# Editing a minibinder against a haloacid dehalogenase

The target is a haloacid dehalogenase from Alphaproteobacteria.

Target sequence: MTGLVIFDFDGVIANSEIIALAELQAMLAEHGLKLDRGQMIDRFLGNSLDRIVGILAAETGRPVAADFRARWYDRLFARYEVELQPVAGISEVLDALEDRGTDYCIASGSSRLRLSVSMGCIGMADRFKDRAFSAEDVRCGKPEPDLMLYAAAMRGAMVPDCLVVEDATAGVLSARRAGMRALGFVGGEHLAPVRDGQAQALRAAGAFDVVADHAQTLERLAA

Starting binder: MTELEKEIEKTAEKLKDEGKELKEIIEIILSKQGVPPSEDESKIYEYLIENPNIRNVLNQVMKK

Predicted structure:
Amino acid sequence: MTGLVIFDFDGVIANSEIIALAELQAMLAEHGLKLDRGQMIDRFLGNSLDRIVGILAAETGRPVAADFRARWYDRLFARYEVELQPVAGISEVLDALEDRGTDYCIASGSSRLRLSVSMGCIGMADRFKDRAFSAEDVRCGKPEPDLMLYAAAMRGAMVPDCLVVEDATAGVLSARRAGMRALGFVGGEHLAPVRDGQAQALRAAGAFDVVADHAQTLERLAA
Amino acid sequence: MTELEKEIEKTAEKLKDEGKELKEIIEIILSKQGVPPSEDESKIYEYLIENPNIRNVLNQVMKK
């Protein structure tokens, strides 16, 4: 019986990654690195901004401007403000968990700032008050188990009673290293071109099942 | 509440008032219980998971 559901945020709660990839593509092009969508996914999906800046410098042979990171966040948050939407069906999943008395929280690789801004942009800041946990809250982020164990501890759940919902192999590995079950989710818009391959990767990382939309998430949580 | 839980509550409130983070508070409490310090932070979270009454006391202190 599931006592806590631990959700990844980006690509599971919020359709943020499709926006982030598009803005990064535009910014890289402005700095002399033009990549198509497939190259963007292959090279940058799941990568830190520091790694991306390093690749940009290497590919262009020029130092990256000191304000690149600040401009990136300014542009990203401006787009989030007008475009960011929840992933379809997530409100119904959260409503069903609340109706059953099943606890839930977020465990996100994002900074506290990005997570806070993003929750506000989709109108869910109050819904996740005291139940949103960032990689900045622990020493070791995904794929290490620290963030998942921290979330369980803060919500008062036993490890066998936790289920993690994740769209990335690092997140599934994190859940498995914590001793928790993981449900893979590939319904985020950014994964549309690679959905079958990502589903295979999530199963290989240890997800007990993989679902393509939140109606299916709800079915697996009800079982 | 047990006497141990009351003692932990008092200690945690004092340490919180001194500005210590939850992780530091738990490490100090574990040290007082004779549990040696660990570089592996996940051991702190495992302890809280396995000791729900202590976790509940600490969570109430930190919410204040």

All structures and binding outcomes here are computed, and none has been checked by experiment.

## The binder's helix 3 and the loop before it

What does Leu48Val, in helix 3, do for the starting binder?

Prediction: The candidate is about level with the start by the score. Valine is shorter than leucine but still hydrophobic, and neither version settles into a reliable position on the target. The start remains the working design.

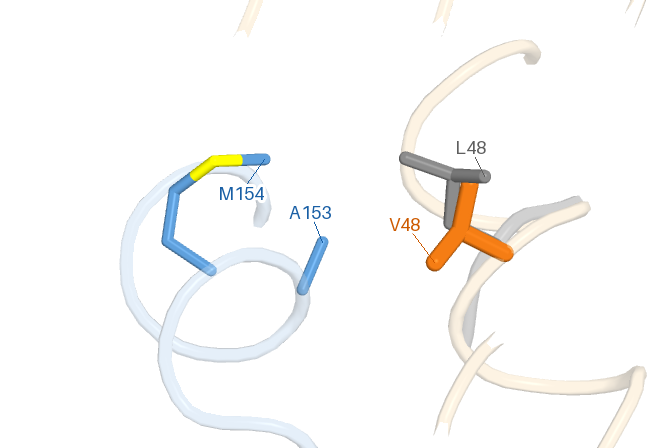
Leu48Val near the target's Ala153 and Met154, with the old side chain in gray, the new one in orange and target residues in blue. Each close-up shows one of several predicted models, with close polar atoms joined by dashes; the text counts only contacts that most of the models share.

How does Glu41Asn, earlier in the same helix, compare?

Prediction: It is inferior by the score. A negative charge gives way to a shorter, neutral amide, but with the placement uncertain before and after, no particular contact can be blamed.

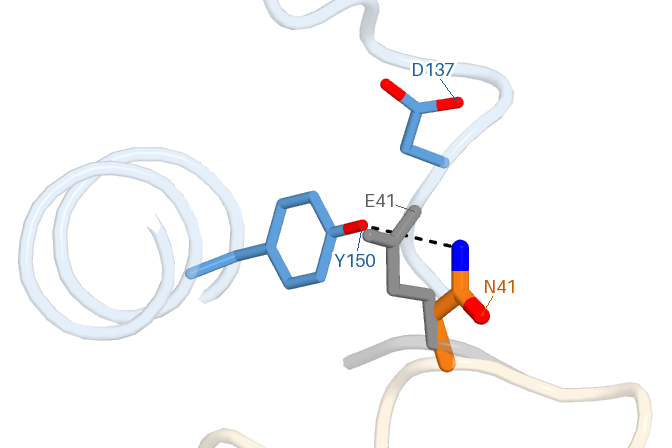
Glu41Asn with the target's Asp137 and Tyr150, the old binder superimposed on the new pose.

What about a hydrophobic side chain there, with Glu41Leu?

Prediction: This candidate is expected to bind more weakly than the start. Leucine keeps much of glutamate's bulk without its charge, and the model still cannot place the binder with confidence.

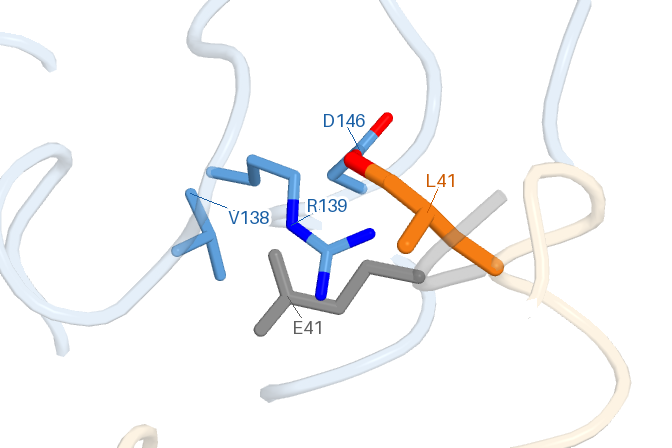
Glu41Leu beside the target's Val138, Arg139 and Asp146.

Does Glu39Gln, in the loop leading into helix 3, make a difference?

Prediction: Binding is predicted to stay much the same. The edit removes a charge while preserving shape, and the binding mode remains unresolved. Glu39 stays.

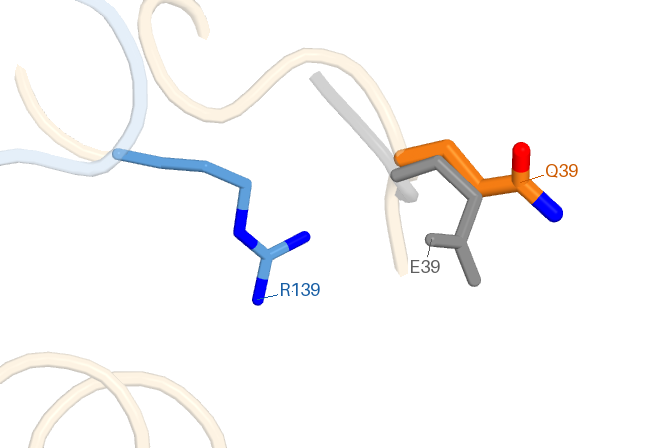
Glu39Gln shown with the target's Arg139.

What happens when Glu41Gly removes a side chain altogether?

Prediction: The edit is predicted to destabilize the complex, again with no trustworthy pose. Glycine tends to loosen helices, but since asparagine and leucine also fall short, losing the carboxylate is the simpler inference. The working design keeps Glu41.

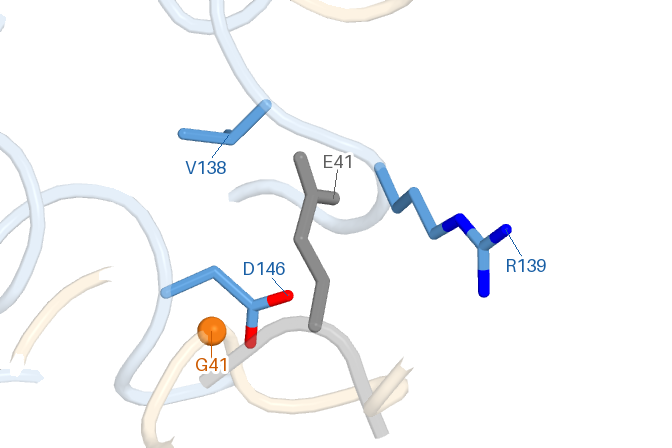
Glu41Gly near the target's Val138, Arg139 and Asp146.

## The binder's helices 2 and 4

How does the binder respond to Lys23Phe + Arg55Ala, in helices 2 and 4 respectively?

Prediction: The pair is predicted to stabilize the complex, and it becomes the working design. The binder now has a well-defined pose, with Phe23 resting against the target's loop residues Val138 and Arg139, and Ala55 just brushing the target's Ala153 and Met154.

Both edits make chemical sense. An aromatic ring can lie against valine and the hydrocarbon stem of arginine, where lysine would bring a like charge. Alanine needs far less room than arginine beside a target helix. Because they arrive together, neither can be given the credit alone.

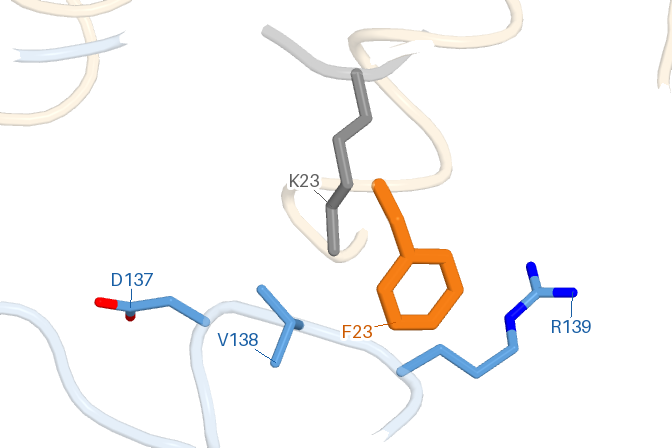
Lys23Phe with the target's Asp137, Val138 and Arg139.

What comes of Leu22Tyr, at the beginning of helix 2?

Prediction: This candidate is predicted to bind much more tightly and takes over as the working design. Leu22 lies against the target's Asp137 and Tyr150, whereas Tyr22 keeps the Asp137 contact and trades Tyr150 for Arg112. A broad ring with a polar tip may suit these charged neighbors better than leucine does, although the modelled contact is simple packing.

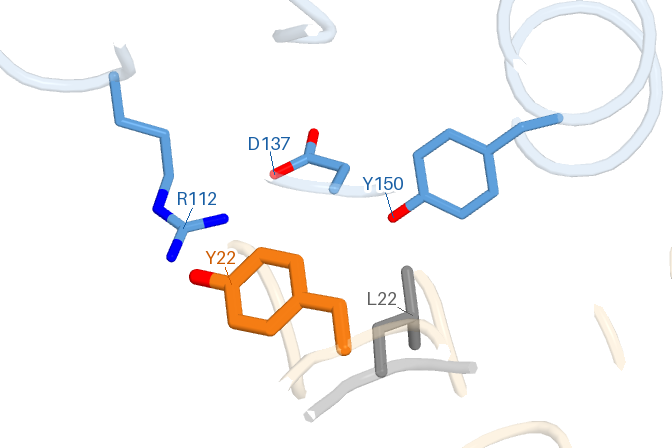
Leu22Tyr among the target's Arg112, Asp137 and Tyr150.

## Around the target's Ala153 and Met154

How does the working design take Leu48Phe, in binder helix 3?

Prediction: It becomes far inferior by the score. Leu48 only grazes the target's Ala153 and Met154, and with phenylalanine the binder no longer docks reliably. A light contact need not mean spare room: the rigid ring may crowd the target or disturb the binder's own helix packing. Leu48 is retained.

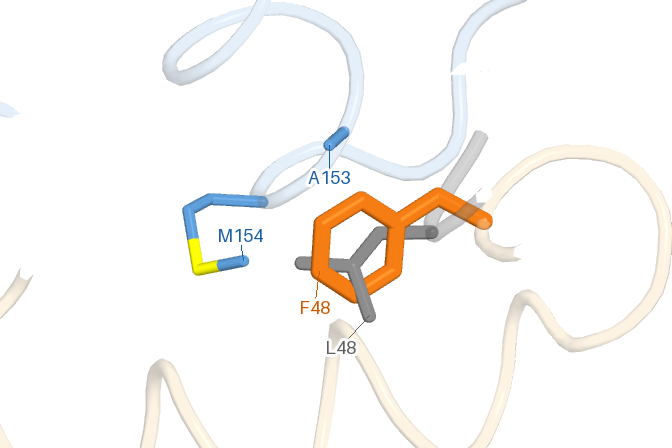
Leu48Phe by the target's Ala153 and Met154, the variant superimposed on the earlier design's pose.

What is the effect of Ile49Val + Ala55Trp, in binder helices 3 and 4?

Prediction: Together they are predicted to destabilize the complex severely. In the working design, Ile49 nestles against the target's Ala152, Ala153 and Met158, while Ala55 skims Ala153 and Met154. The candidate has no dependable pose. Valine could underfill the first site and tryptophan could overfill the second, but the pair cannot separate those effects.

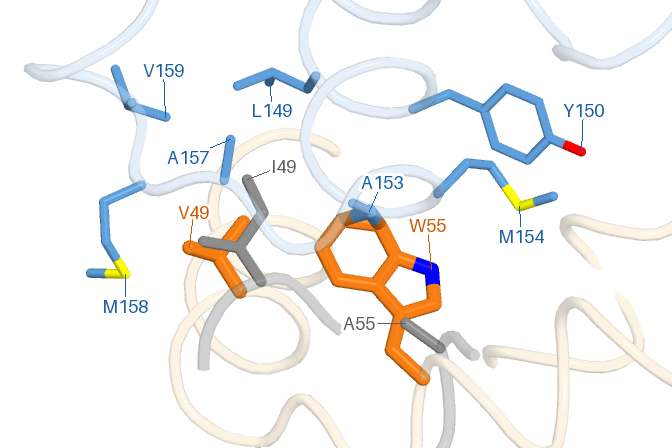
Ile49Val + Ala55Trp facing the target's Leu149, Tyr150, Ala153, Met154 and Met158.

And how does Ala55Tyr fare as a single edit?

Prediction: Much weaker binding is expected. Alanine's faint contact with the target's Ala153 and Met154 gives way to an uncertain placement of the whole binder. Arginine, tryptophan and tyrosine at this position all appear in designs that lack a clear pose, which suggests limited space. Only tyrosine is tested in isolation, and Ala55 stays.

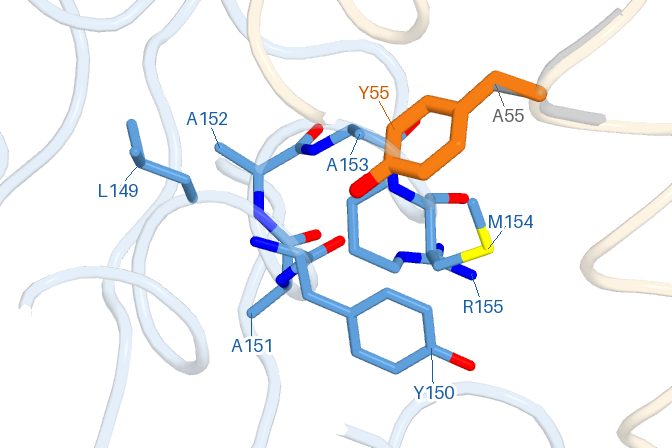
Ala55Tyr along the target's Leu149 to Arg155, the variant overlaid on the earlier design's pose.

## Around the target's Asp137 and Arg139

Where does Tyr22Asp, in binder helix 2, leave the complex?

Prediction: The candidate is far inferior by the score. Tyrosine's packing against the target's Arg112 and Asp137 is replaced by a negative charge close to Asp137, and repulsion is the likely cost. The binder's Glu41 also stops packing against the target's Arg139.

There are gains, as binder Glu21 forms a salt bridge with Arg112 and binder Phe23 picks up contact with Asp137, but they evidently do not compensate. The working design keeps Tyr22.

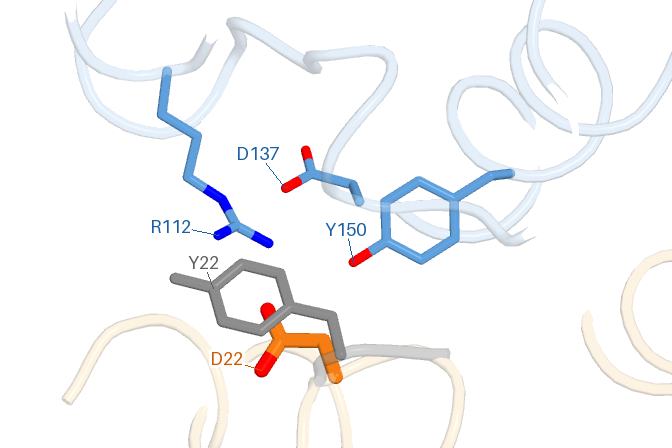
Tyr22Asp with the target's Arg112, Asp137 and Tyr150.

What does Glu27Leu do, further along helix 2?

Prediction: It is predicted to weaken binding sharply and is not kept. Glu27 forms a salt bridge with the target's Arg139, which leucine cannot do, and the pose becomes unreliable. That charge pair probably helps hold helix 2 against the target loop.

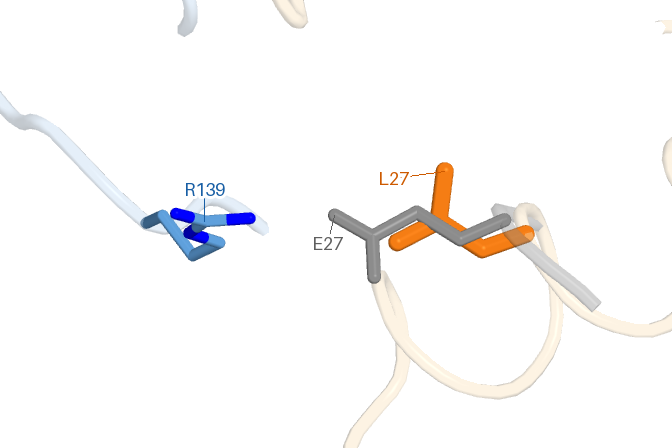
Glu27Leu opposite the target's Arg139.

Does the hydroxyl added by Phe23Tyr matter?

Prediction: The two versions are roughly equal by the score. Tyr23 lies against the target's Val138 and Arg139 just as Phe23 does, so the shared ring seems to be what counts. The candidate also shows a hydrogen bond to the target's Asp137, but this runs between backbones and does not involve the hydroxyl. Phe23 is carried forward.

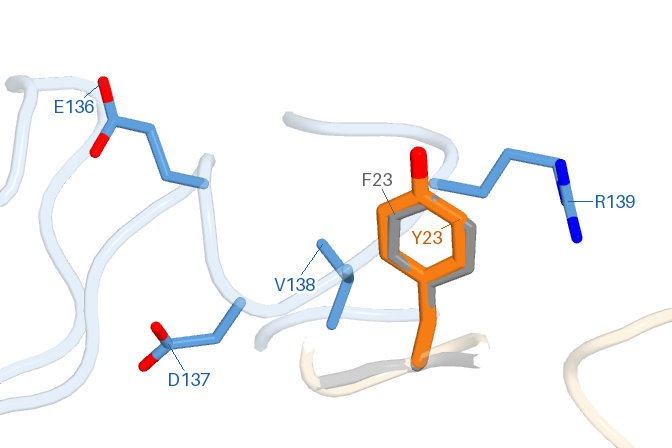
Phe23Tyr against the target's Glu136, Asp137, Val138 and Arg139.

## Along the binder's helices 2, 3 and 4

How do the conservative edits Leu58Met + Lys63Arg, both in helix 4, turn out?

Prediction: The pair is predicted to destabilize the complex greatly, so both are dropped. Beforehand, Leu58 makes glancing contact with the target's Met154, while Lys63 lies against the target's Asp130 and Phe133 and hydrogen-bonds to the backbone of Ala132. Afterward, the binder cannot be placed with confidence. Hydrophobicity and charge are both preserved, so shape may matter, but the contacts do not reveal which edit is responsible.

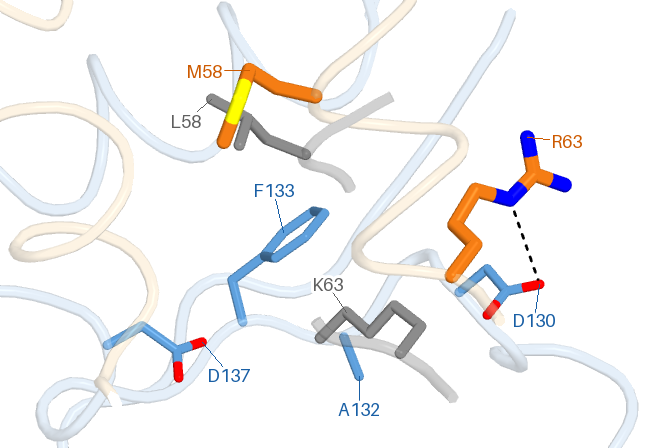
Leu58Met + Lys63Arg with the target's Asp130, Ala132, Phe133 and Asp137.

What follows from Ile26Val + Glu41Tyr, in helices 2 and 3?

Prediction: This candidate should bind far more weakly, according to the model, and the working design is unchanged. Ile26 sits snugly against the target's Tyr150, which the shorter valine hardly reaches. Glu41 both packs against and forms a salt bridge with the target's Arg139, whereas tyrosine keeps only the packing. Either loss could matter, although the earlier edits at position 41 also point to a preference for glutamate.

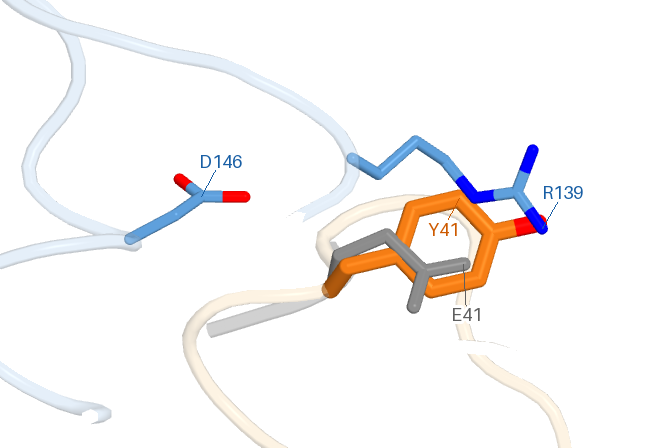
Glu41Tyr beside the target's Arg139 and Asp146.

How does Tyr22Pro play out at the start of helix 2?

Prediction: The candidate is superior by the score and becomes the working design. Tyr22 contacts the target's Arg112 and Asp137, while Pro22 contacts Asp137 and Tyr150. Binder Glu21 now forms a salt bridge with Arg112, and binder Phe23 adds packing against Asp137.

The aspartate variant makes these same two gains, but proline does so without placing a negative charge beside Asp137. Proline is also well suited to the first turn of a helix, where its missing backbone NH costs little. Since the original leucine touches the same target residues, proline's advantage may lie partly in its compact, rigid shape.

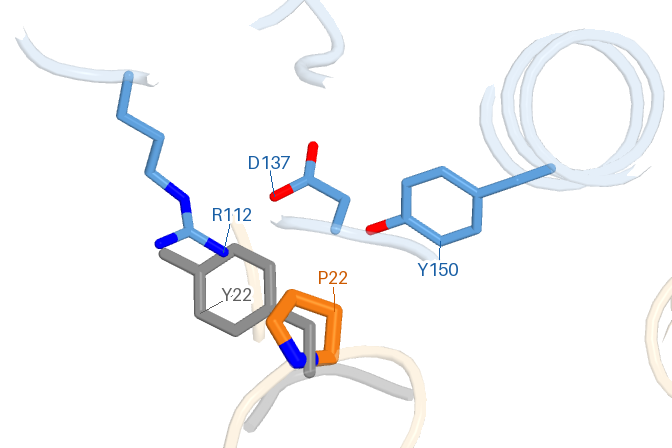
Tyr22Pro among the target's Arg112, Asp137 and Tyr150.

What does Tyr45Met change in helix 3?

Prediction: The edit is predicted to destabilize the complex substantially. Tyr45 spans the target's Val138, Asp146, Leu149 and Tyr150, but methionine holds on to only Leu149 and Tyr150. A slender, flexible chain apparently cannot stand in for a broad ring that reaches both the target's loop and its helix. Tyr45 stays.

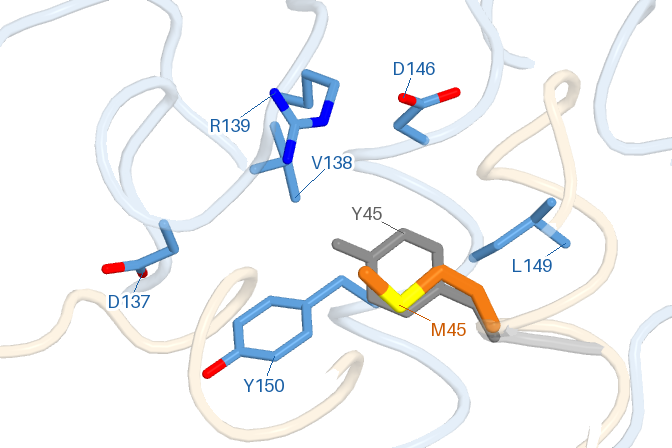
Tyr45Met with the target's Asp137, Val138, Arg139, Asp146, Leu149 and Tyr150.

What is the result of Leu48Met + Ile49Phe, side by side in helix 3?

Prediction: The candidate is far inferior by the score and is set aside. In the working design, Leu48 lightly touches the target's Ala153 and Met154, and Ile49 fits against Leu149, Ala152, Ala153 and Met158. With both edits, no convincing pose remains. Phenylalanine may be too bulky for this shallow hydrophobic patch, though methionine could share the blame.

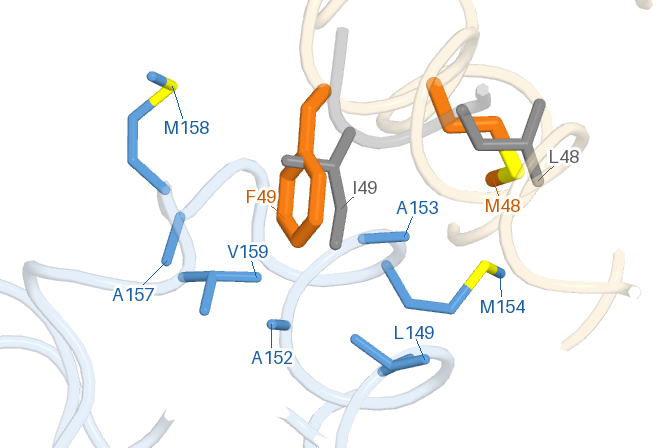
Leu48Met + Ile49Phe facing the target's Leu149, Ala152, Ala153, Met154 and Met158.

## What this target wants from a binder

The best design overall carries Leu22Pro + Lys23Phe + Arg55Ala. It is predicted to bind much more tightly than the start, and its modelled interface is a confident one.

Final binder: MTELEKEIEKTAEKLKDEGKEPFEIIEIILSKQGVPPSEDESKIYEYLIENPNIANVLNQVMKK

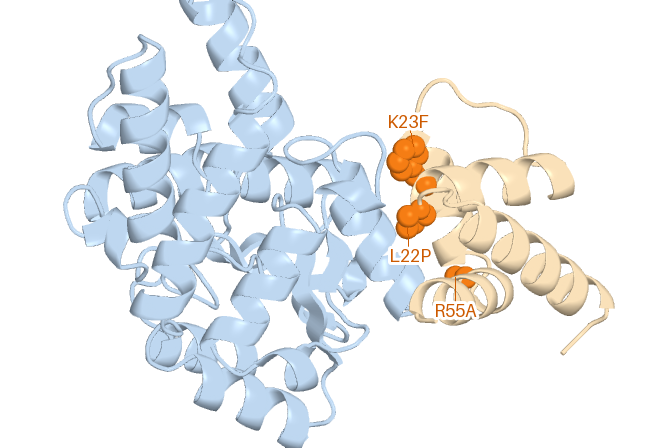
The whole final complex, with the target in pale blue, the binder in pale orange and the side chains that differ from the start as orange spheres.

Around the target's Asp137, Val138 and Arg139, the predictions favor close packing flanked by acidic side chains. Binder position 23 suits an aromatic ring, with phenylalanine and tyrosine about equal. Position 22 does best with proline, followed by tyrosine. The binder's Glu27 and Glu41 both pair with the target's Arg139, and its Glu21 pairs with Arg112. Placement of charge matters, because aspartate at binder position 22 sits next to the target's Asp137 and is heavily penalized.

Along the target helix bearing Leu149, Tyr150 and Ala153, the predictions favor well-fitted, largely hydrophobic side chains. The binder's Tyr45 supplies a broad ring, Ile26 covers the target's Tyr150, and Ile49 fills the patch between Leu149 and Met158. The case for those isoleucines is less direct, since they are only edited in pairs. In binder helix 4, Asn59 touches the target's Met154 and hydrogen-bonds to its backbone, though it is never varied, and Lys63 rests against Asp130.

Near the target's Ala153 and Met154, the predictions favor keeping leucine at binder position 48 and a small residue at 55. They argue against aromatic bulk at either position, against replacing the ring of Tyr45 with a thin chain, and against giving up either glutamate that faces Arg139.